Researcher: The target is a DUF6894 domain-containing protein from Sphingomonadales, and the sequence may be only one domain of it. The binder is a minibinder of 94 residues.

Target sequence: MARYNIELRTESRVSETLQVEKADLTELRIEVARFVGDLLKDHANQIWIDEDWRVDVTDQTGLILYVMQITATNSAATAPLRR

Starting binder: SLSDEEIDEELARALREELRRVRRRGLSEEAVRRLVRIFDEFLVRRRGFSEEEAEEMFERFLRELRRALREGEDPEFLITIVKFKARFRPAASQ

Here is the predicted structure of the unmutated complex.
Amino acid sequence: MARYNIELRTESRVSETLQVEKADLTELRIEVARFVGDLLKDHANQIWIDEDWRVDVTDQTGLILYVMQITATNSAATAPLRR
Amino acid sequence: SLSDEEIDEELARALREELRRVRRRGLSEEAVRRLVRIFDEFLVRRRGFSEEEAEEMFERFLRELRRALREGEDPEFLITIVKFKARFRPAASQ
């Protein structure tokens, strides 16, 4: 078993960090991927229209071991004209 | 029986429905009691969190909910935080 830190954050709003104990990094990466998939499904119409979502996995020394980042943005061709 | 992930989806649905009521009617004492029951049912009875763990999560959730309502922020992201904490349970104290 090894200890990891997981941070969930958005560019503008959310930051939450947990310490977890997992058999290895491979197990943890799979769980992160499954969580992010659920997040995308749940919030398909809201949370990434104008910002990034990011999950960082670090070890106990603060070394970043794994990052999953989701970015969605409108191109300039589809951005609405406001005013 | 439901997997942990499926239980967490039901938890999220229950919280979303209750937060919708809170946005219309405010955060009454009855609404707080319903939220306590949701945390107890899903985290303690279904996911096996200790009552202490669930109470700590609820107290933080309620504090942040009051702040979000006061500041006019959408409380939906609080459900995301609860799911995150449920999915990645903190390590045992050491």
């Amino acid at each position: 078993m090894a200890r990891y830190n997981i941070e969930l954050r958005t560019e503008s709003r959310v930051s939450e960090t947990l310490q977890v104990e997992k058999a290895d990094l491979t197990e943890l990466r799979i769980e992160v991927a499954r969580f992010v998939g659920d997040l995308l499904k749940d919030h398909a119409n809201q949370i990434w229209i104008d910002e990034d979502w990011r999950v960082d996995v670090t070890d106990q020394t603060g070394l970043i071991l794994y990052v999953m980042q989701i970015t969605a943005t409108n191109s300039a061709a589809t951005a609405p004209l406001r005013r | 029986s439901l997997s942990d992930e499926e239980i967490d989806e039901e938890l999220a649905r229950a919280l979303r429905e209750e937060l919708r009521r809170v946005r219309r009617r405010g955060l009454s004492e009855e609404a707080v009691r319903r939220l306590v029951r949701i945390f107890d049912e899903f985290l303690v009875r279904r996911r096996g969190f200790s009552e202490e763990e669930a109470e700590e999560m609820f107290e933080r959730f309620l504090r942040e909910l009051r702040r979000a309502l006061r500041e006019g922020e959408d409380p939906e992201f609080l459900i995301t935080i609860v799911k995150f904490k449920a999915r990645f349970r903190p390590a045992a104290s050491q």

How does this starting design sit on the target?

Modeller: Mostly through its fourth helix. There, the binder's F84 and F88 pack on a greasy patch made by the target's I6, L8 and L18 on strands and F35 on a helix. F77 packs on the target's V14, and T80 on L39 and W53. Charge pairs surround this core: binder K83 with target D42, binder K85 and R60 with target E16, and binder E5 with target R34. Binder E9, on the first helix, lies close to the target's D38 and D42, which share its negative charge. None of this is measured: the structures are predicted, and every verdict on binding is computed from how a structure prediction model rates the interface. I call the best design so far the parent, and each edit is made on it.

Researcher: The first step is K85→R, on helix 4. Is it something I'd regret ordering, binding-wise?

Modeller: Not really; predicted binding is unchanged, and the parent stays as it is. K85 packs on the target's E16 and L18 and forms a salt bridge with E16, and R85 does exactly the same. The likely reason is that both side chains are long and positively charged, so either can pair with an acid.

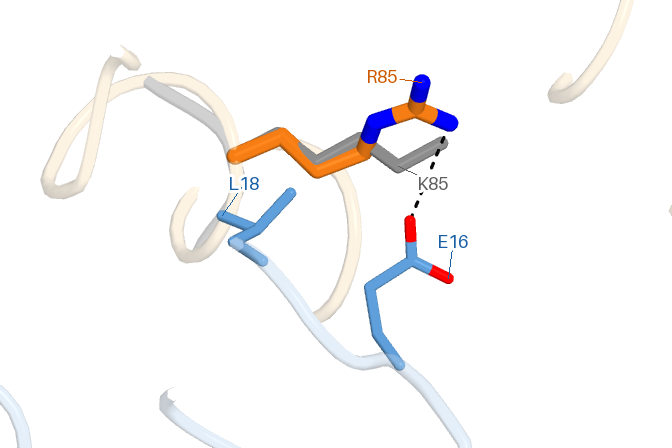
K85→R beside the target's E16 and L18, with the old side chain in gray, the new one in orange and the target's residues in blue. These views use one predicted model apiece and draw its polar contacts as dashes; some don't hold up in repeat predictions, and the text doesn't count them.

Researcher: Now R87→L, further along the same helix. How would you describe its impact on binding?

Modeller: Negative, most likely, so the parent stays. R87 packs on the target's F35, and L87 still does. What disappears is a salt bridge elsewhere, between binder E5 and target R34. Losing that charge pair may be the cost, though the contacts at position 87 itself don't show one.

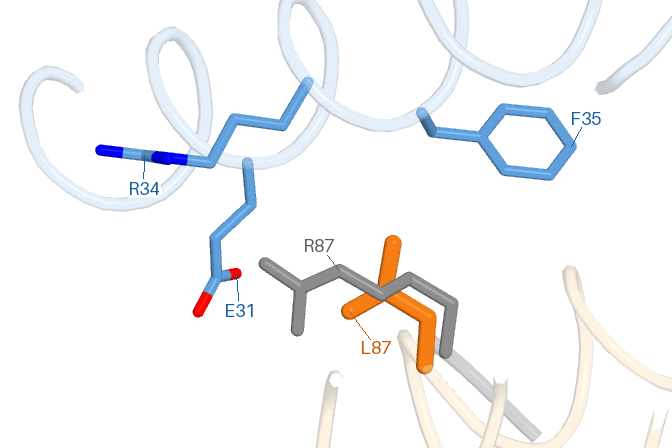
R87→L near the target's E31, R34 and F35.

Researcher: Next, F88→E, near the end of helix 4. Comment on whether it favours or disfavours binding to the target.

Modeller: It favours binding, according to the prediction, and becomes the new parent. F88 packs on the target's I6, L28, E31, V32 and F35. E88 gives up most of that, packs on V20 and E31, and forms a salt bridge with K22, although it also sits near the like charge of E31. The whole pose shifts too: binder E9 now pairs with target K41, and binder R16 hydrogen-bonds to the backbone of D42, while the E5 and R60 salt bridges are lost. A negative side chain beside a lysine is a plausible reason, but the shift makes it hard to credit that pair alone.

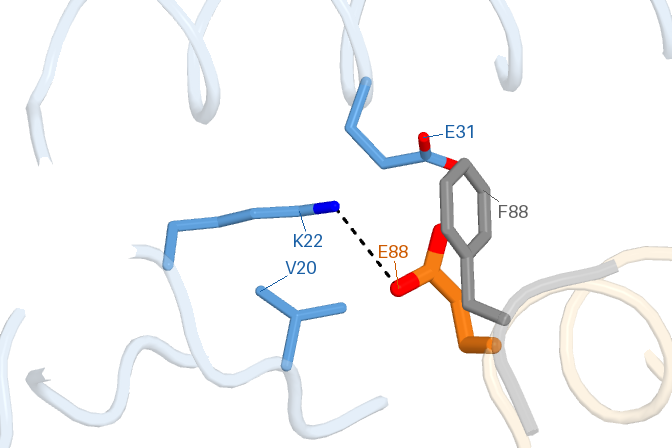
F88→E near the target's V20, K22 and E31, with the old binder laid onto the new pose.

Researcher: On that parent, I79→Q/K83→V/F84→Y, all on helix 4. Would I regret ordering it?

Modeller: Probably; binding is predicted to get much worse, and the parent stays. I79 packs on the target's D42 and H43, while Q79 hydrogen-bonds to D42. K83 has salt bridges with D38 and D42, but V83 makes no lasting contact. F84 packs on I6, L18, V20, E31 and F35; Y84 keeps the last two and L18, and adds a hydrogen bond to E31. The E9 pair with K41 goes as well. Valine has no charge to offer two acids, which may explain part of the loss, but the edits come together and can't be separated here.

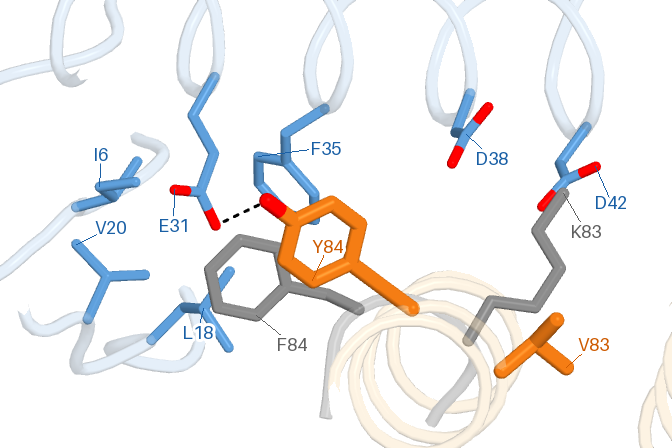
F84→Y and K83→V near the target's I6, L18, V20, E31, F35, D38 and D42.

Researcher: Then F84→W alone. What is its likely impact on binding?

Modeller: Strongly negative, by the prediction, so the parent is kept. The odd part is that W84 touches the same target residues as F84: I6, L18, V20, E31 and F35. The losses are elsewhere, where I79 lets go of D42 and H43, and K85 loses its salt bridge with E16. Tryptophan is bulkier than phenylalanine, so it may fill this spot less comfortably, but the contact list doesn't prove that.

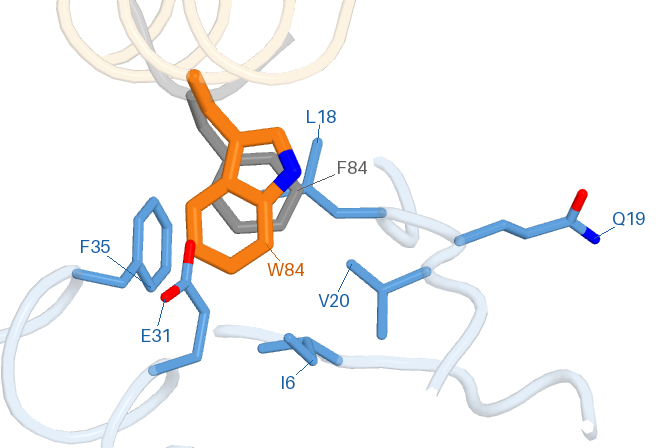
F84→W near the target's I6, L18, Q19, V20, E31 and F35.

Researcher: Consider E76→R/I81→V/R87→K, again on helix 4. Does it favour or disfavour binding?

Modeller: It disfavours binding in the model, and the parent stays. E76 only grazes the target's H43, and R76 grazes H43 and Q46. I81 packs on L18 and F35, whereas V81 trades L18 for T17. In this parent R87 has salt bridges with E31 and D38, and K87 keeps only the one with D38. The pose also shifts, and E9 loses K41. Fewer charge pairs is a reasonable guess at the cause, but no single edit can be blamed.

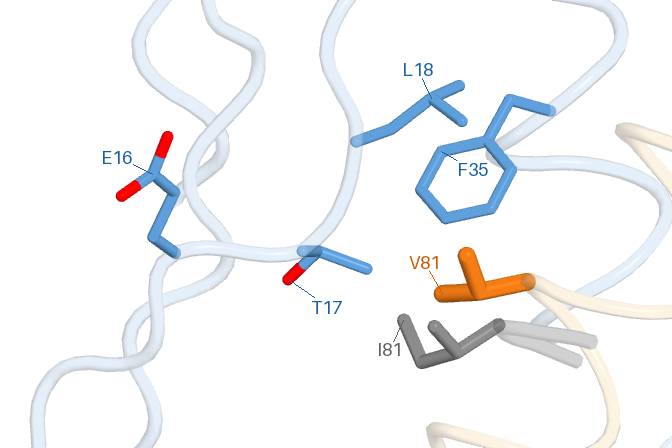
I81→V near the target's E16, T17, L18 and F35.

Researcher: What about E88→W, putting an aromatic back at that position? Is it one to regret?

Modeller: Probably; predicted binding gets much worse, and the parent is unchanged. E88 has its salt bridge with target K22. W88 has none, and instead packs on I6, V20, L28, E31 and V32. The E9 pair with K41 and the R16 hydrogen bond to D42's backbone are lost too, although R60 regains its salt bridge with E16. The likely lesson is that a nonpolar ring, however many neighbours it touches, can't replace a negative charge next to K22.

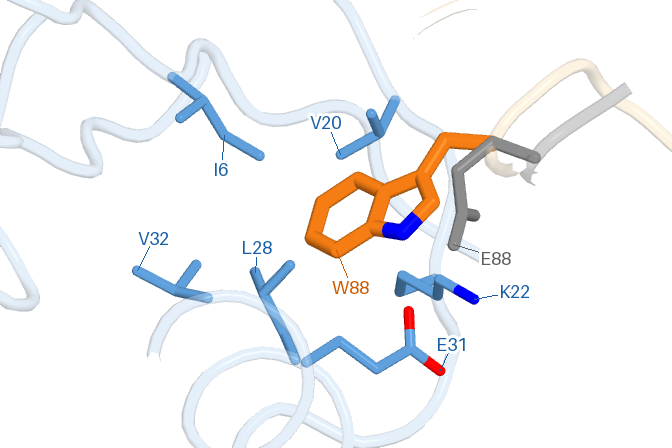
E88→W near the target's I6, V20, K22, L28, E31 and V32.

Researcher: Moving to helix 1, E10→L. How would you describe its impact?

Modeller: Negative, most likely, so it isn't carried forward. Neither E10 nor L10 makes a lasting contact with the target. Elsewhere, I79 stops packing on D42 and H43, while R87 gains packing on R34. The contacts don't explain why an edit at this position should reach that far.

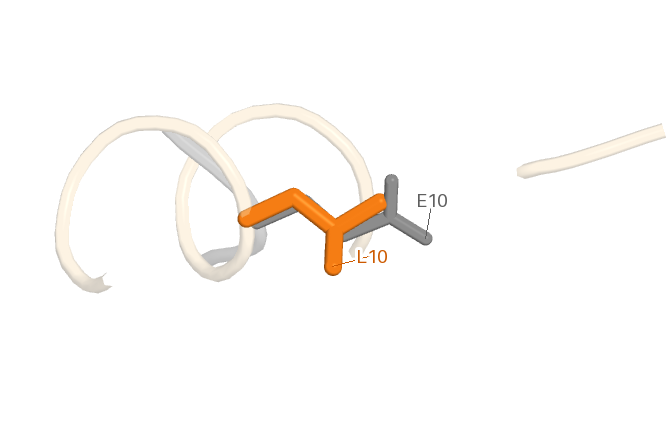
E10→L on the binder's first helix, with no target residue close enough to be drawn.

Researcher: Next is E64→R/I79→L/R87→Q, which spans helices 3 and 4. Does it favour or disfavour binding?

Modeller: It disfavours binding, by a large margin in the prediction, and the parent stays. Before the edit, E64 packs on the target's E16 despite their like charges, I79 packs on D42 and H43, and R87 pairs with E31 and D38. Afterwards the model places the binder too uncertainly for the new contacts to be read. Glutamine is uncharged and can't form R87's salt bridges, which may contribute, but the three edits can't be told apart.

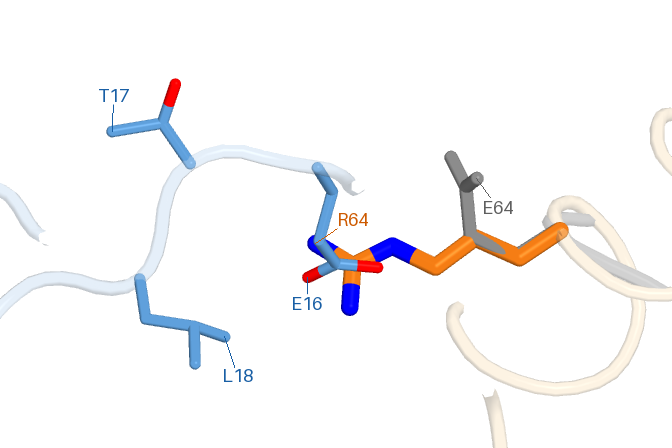
E64→R near the target's E16, T17 and L18, with the variant laid onto the earlier design's pose.

Researcher: And E64→H by itself? Would I regret that one?

Modeller: Probably; binding is predicted to get worse, so the parent remains. H64 still packs on target E16 and no longer sets a like charge against it, which sounds helpful. But two salt bridges vanish nearby, K85 with E16 and E88 with K22. Their loss may outweigh the relief, though the contacts don't show why histidine would cause it.

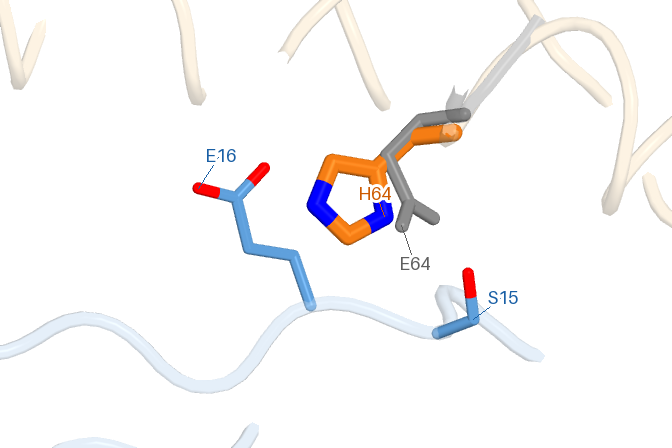
E64→H near the target's S15 and E16.

Researcher: Back on helix 1, E9→K reverses a charge. What is its impact on binding?

Modeller: Strongly negative, most likely, and the parent stays. E9 forms a salt bridge with target K41 while lying close to two acids, D38 and D42. On paper a lysine might suit those acids, yet K9 makes no lasting contact. R16 also loses its hydrogen bond to D42's backbone, and I79 its packing on D42 and H43. A positive side chain can't pair with K41, which is the simplest reading.

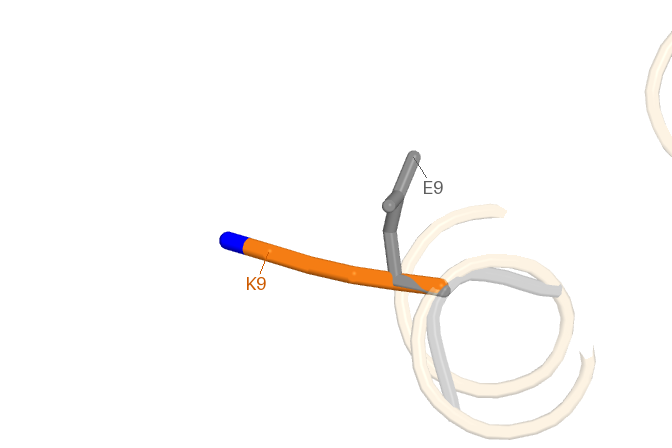
E9→K on the binder's first helix, with the old binder laid onto the new pose and no target residue close enough to be drawn.

Researcher: E9→S removes the charge rather than reversing it. Does that favour binding or not?

Modeller: It disfavours binding, again heavily in the prediction, so the parent is kept. S9 makes no lasting contact, so the salt bridge with K41 is gone, and I79 again loses D42 and H43. R60 regains its pair with E16, without rescuing the design. Serine is short and uncharged, so the missing partner for K41 is a likely cause here too.

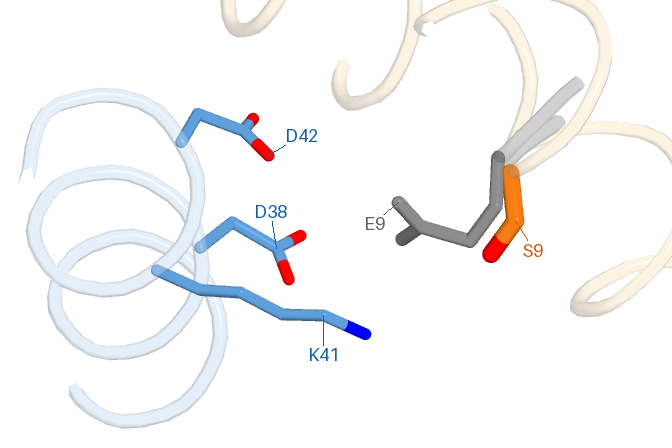
E9→S near the target's D38, K41 and D42.

Researcher: Now E64→R/E76→L/K85→M, on helices 3 and 4. Is this something I'd regret?

Modeller: No, it improves predicted binding and becomes the new parent. R64 forms a salt bridge with target E16 and hydrogen-bonds to the backbone of T17, where E64 had faced E16 with a like charge. L76 grazes H43 much as E76 did. M85 loses K85's salt bridge with E16 and makes no lasting contact, but R67 picks up a salt bridge with that same E16. Opposite charges meeting at position 64 are a plausible reason. Still, the edits arrive together, and the earlier trio containing E64→R fared badly, so the arginine is no guarantee.

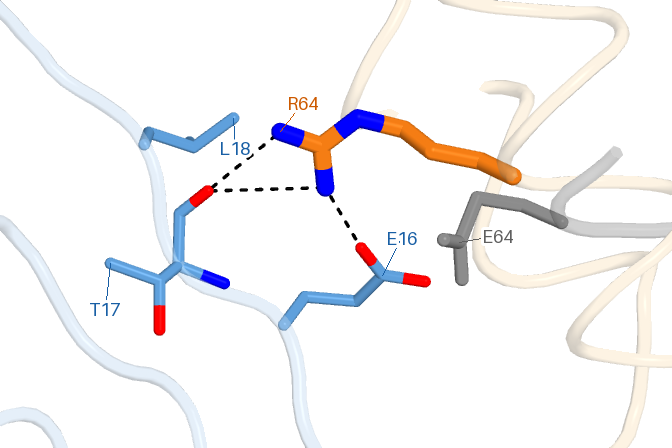
E64→R near the target's E16, T17 and L18.

Researcher: On this parent, V44→S/E73→G/F84→R. How would you describe the impact?

Modeller: Strongly negative, most likely, so the parent stays. Position 44, on helix 2, has no lasting contact before or after. E73, in a loop, packs on the target's R13 and V14, but G73 only brushes S15. R84 keeps L18 and F35 and gains salt bridges with E31 and D38, yet it gives up I6 and V20. R67 also loses its pair with E16. A charged side chain probably suits that greasy patch poorly, though the edits aren't separated.

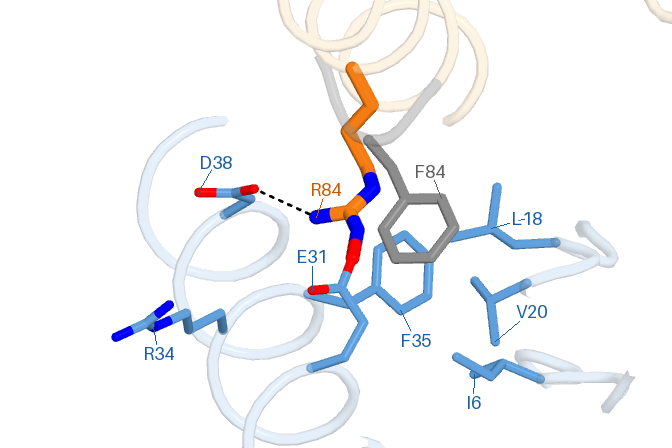
F84→R near the target's I6, L18, V20, E31, R34, F35 and D38.

Researcher: Then R60→E, on helix 3. Does it favour or disfavour binding?

Modeller: It favours binding, by the prediction, and is the new parent. In the previous parent R60 makes no lasting contact with the target, and neither does E60. No other contact changes, so the contacts give no reason for the gain.

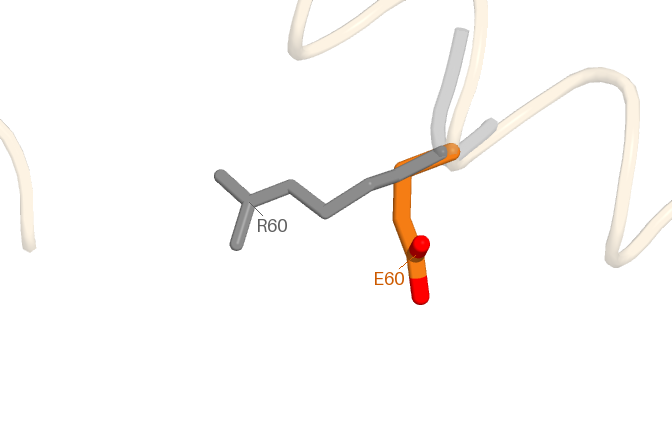
R60→E on the binder's third helix, with no target residue close enough to be drawn.

Researcher: And R64→I, which tests that arginine alone. Would I regret ordering it?

Modeller: Probably; predicted binding gets worse, and the parent stays. I64 still packs on target E16, but the salt bridge and the hydrogen bond to T17's backbone are gone. Around it, E73 and F77 lose V14, and I81 loses F35. Isoleucine has no charge to pair with E16, which likely explains the drop.

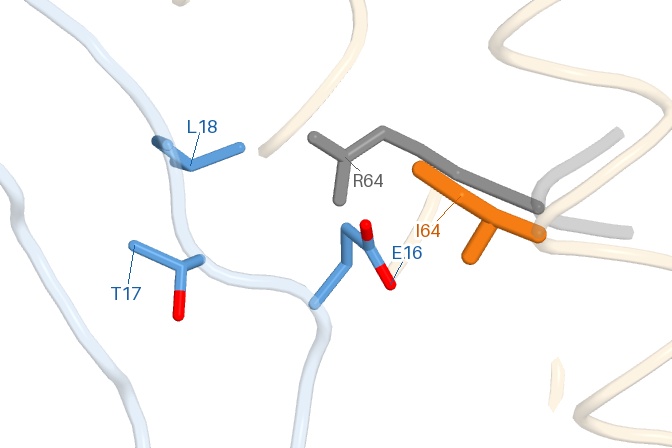
R64→I near the target's E16, T17 and L18.

Researcher: So which design stands as the best overall?

Modeller: The one from the R60→E step. It differs from the start by R60→E, E64→R, E76→L, K85→M and F88→E, and it is predicted to bind far better than the start, with a confidently modelled interface.

Final binder: SLSDEEIDEELARALREELRRVRRRGLSEEAVRRLVRIFDEFLVRRRGFSEEEAEEMFEEFLRRLRRALREGEDPLFLITIVKFMARERPAASQ

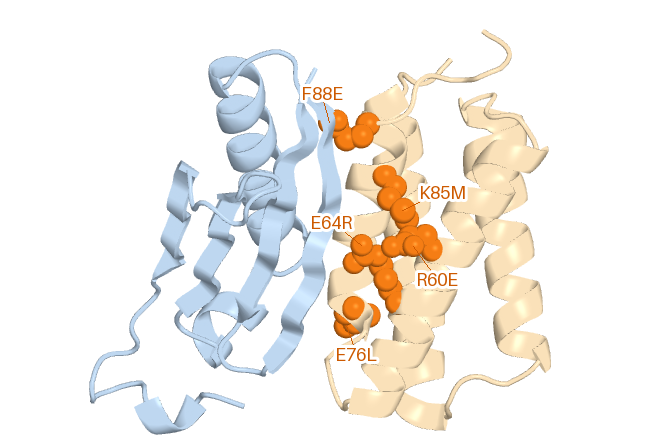
The whole final complex, with the target in pale blue, the binder in pale orange and the side chains that differ from the start as orange spheres.

Researcher: What does this target want from a binder?

Modeller: The predictions favour a greasy centre ringed by matched charges. At the centre, position 84 wants phenylalanine against the target's I6, L18, V20 and F35. Tryptophan alone does much worse, and tyrosine and arginine also fail, though in company. F77 packs on L8, V14, L39 and W53 nearby, but it is never edited.

Around that centre, the target's charges set the terms. Position 88 wants a glutamate for K22; both aromatics tried there score worse. Position 9 wants a glutamate for K41, since lysine and serine each cost a lot. Position 64 favours arginine for E16 in the final setting, where isoleucine is worse, and R67 pairs with E16 too. K83 and R87 face the acids D38, D42 and E31, so positive side chains make sense there, but the evidence is softer: K83 is edited only in a group, and R87→L is tested alone only in the starting pose.

Position 85 looks tolerant. Arginine matches lysine there, and methionine sits within a group that improves. Positions 10 and 60 are a caution, because edits there shift the prediction without touching the target. What to avoid is trading a matched charge for extra greasy contact, or putting bulk or charge into the spot F84 fills.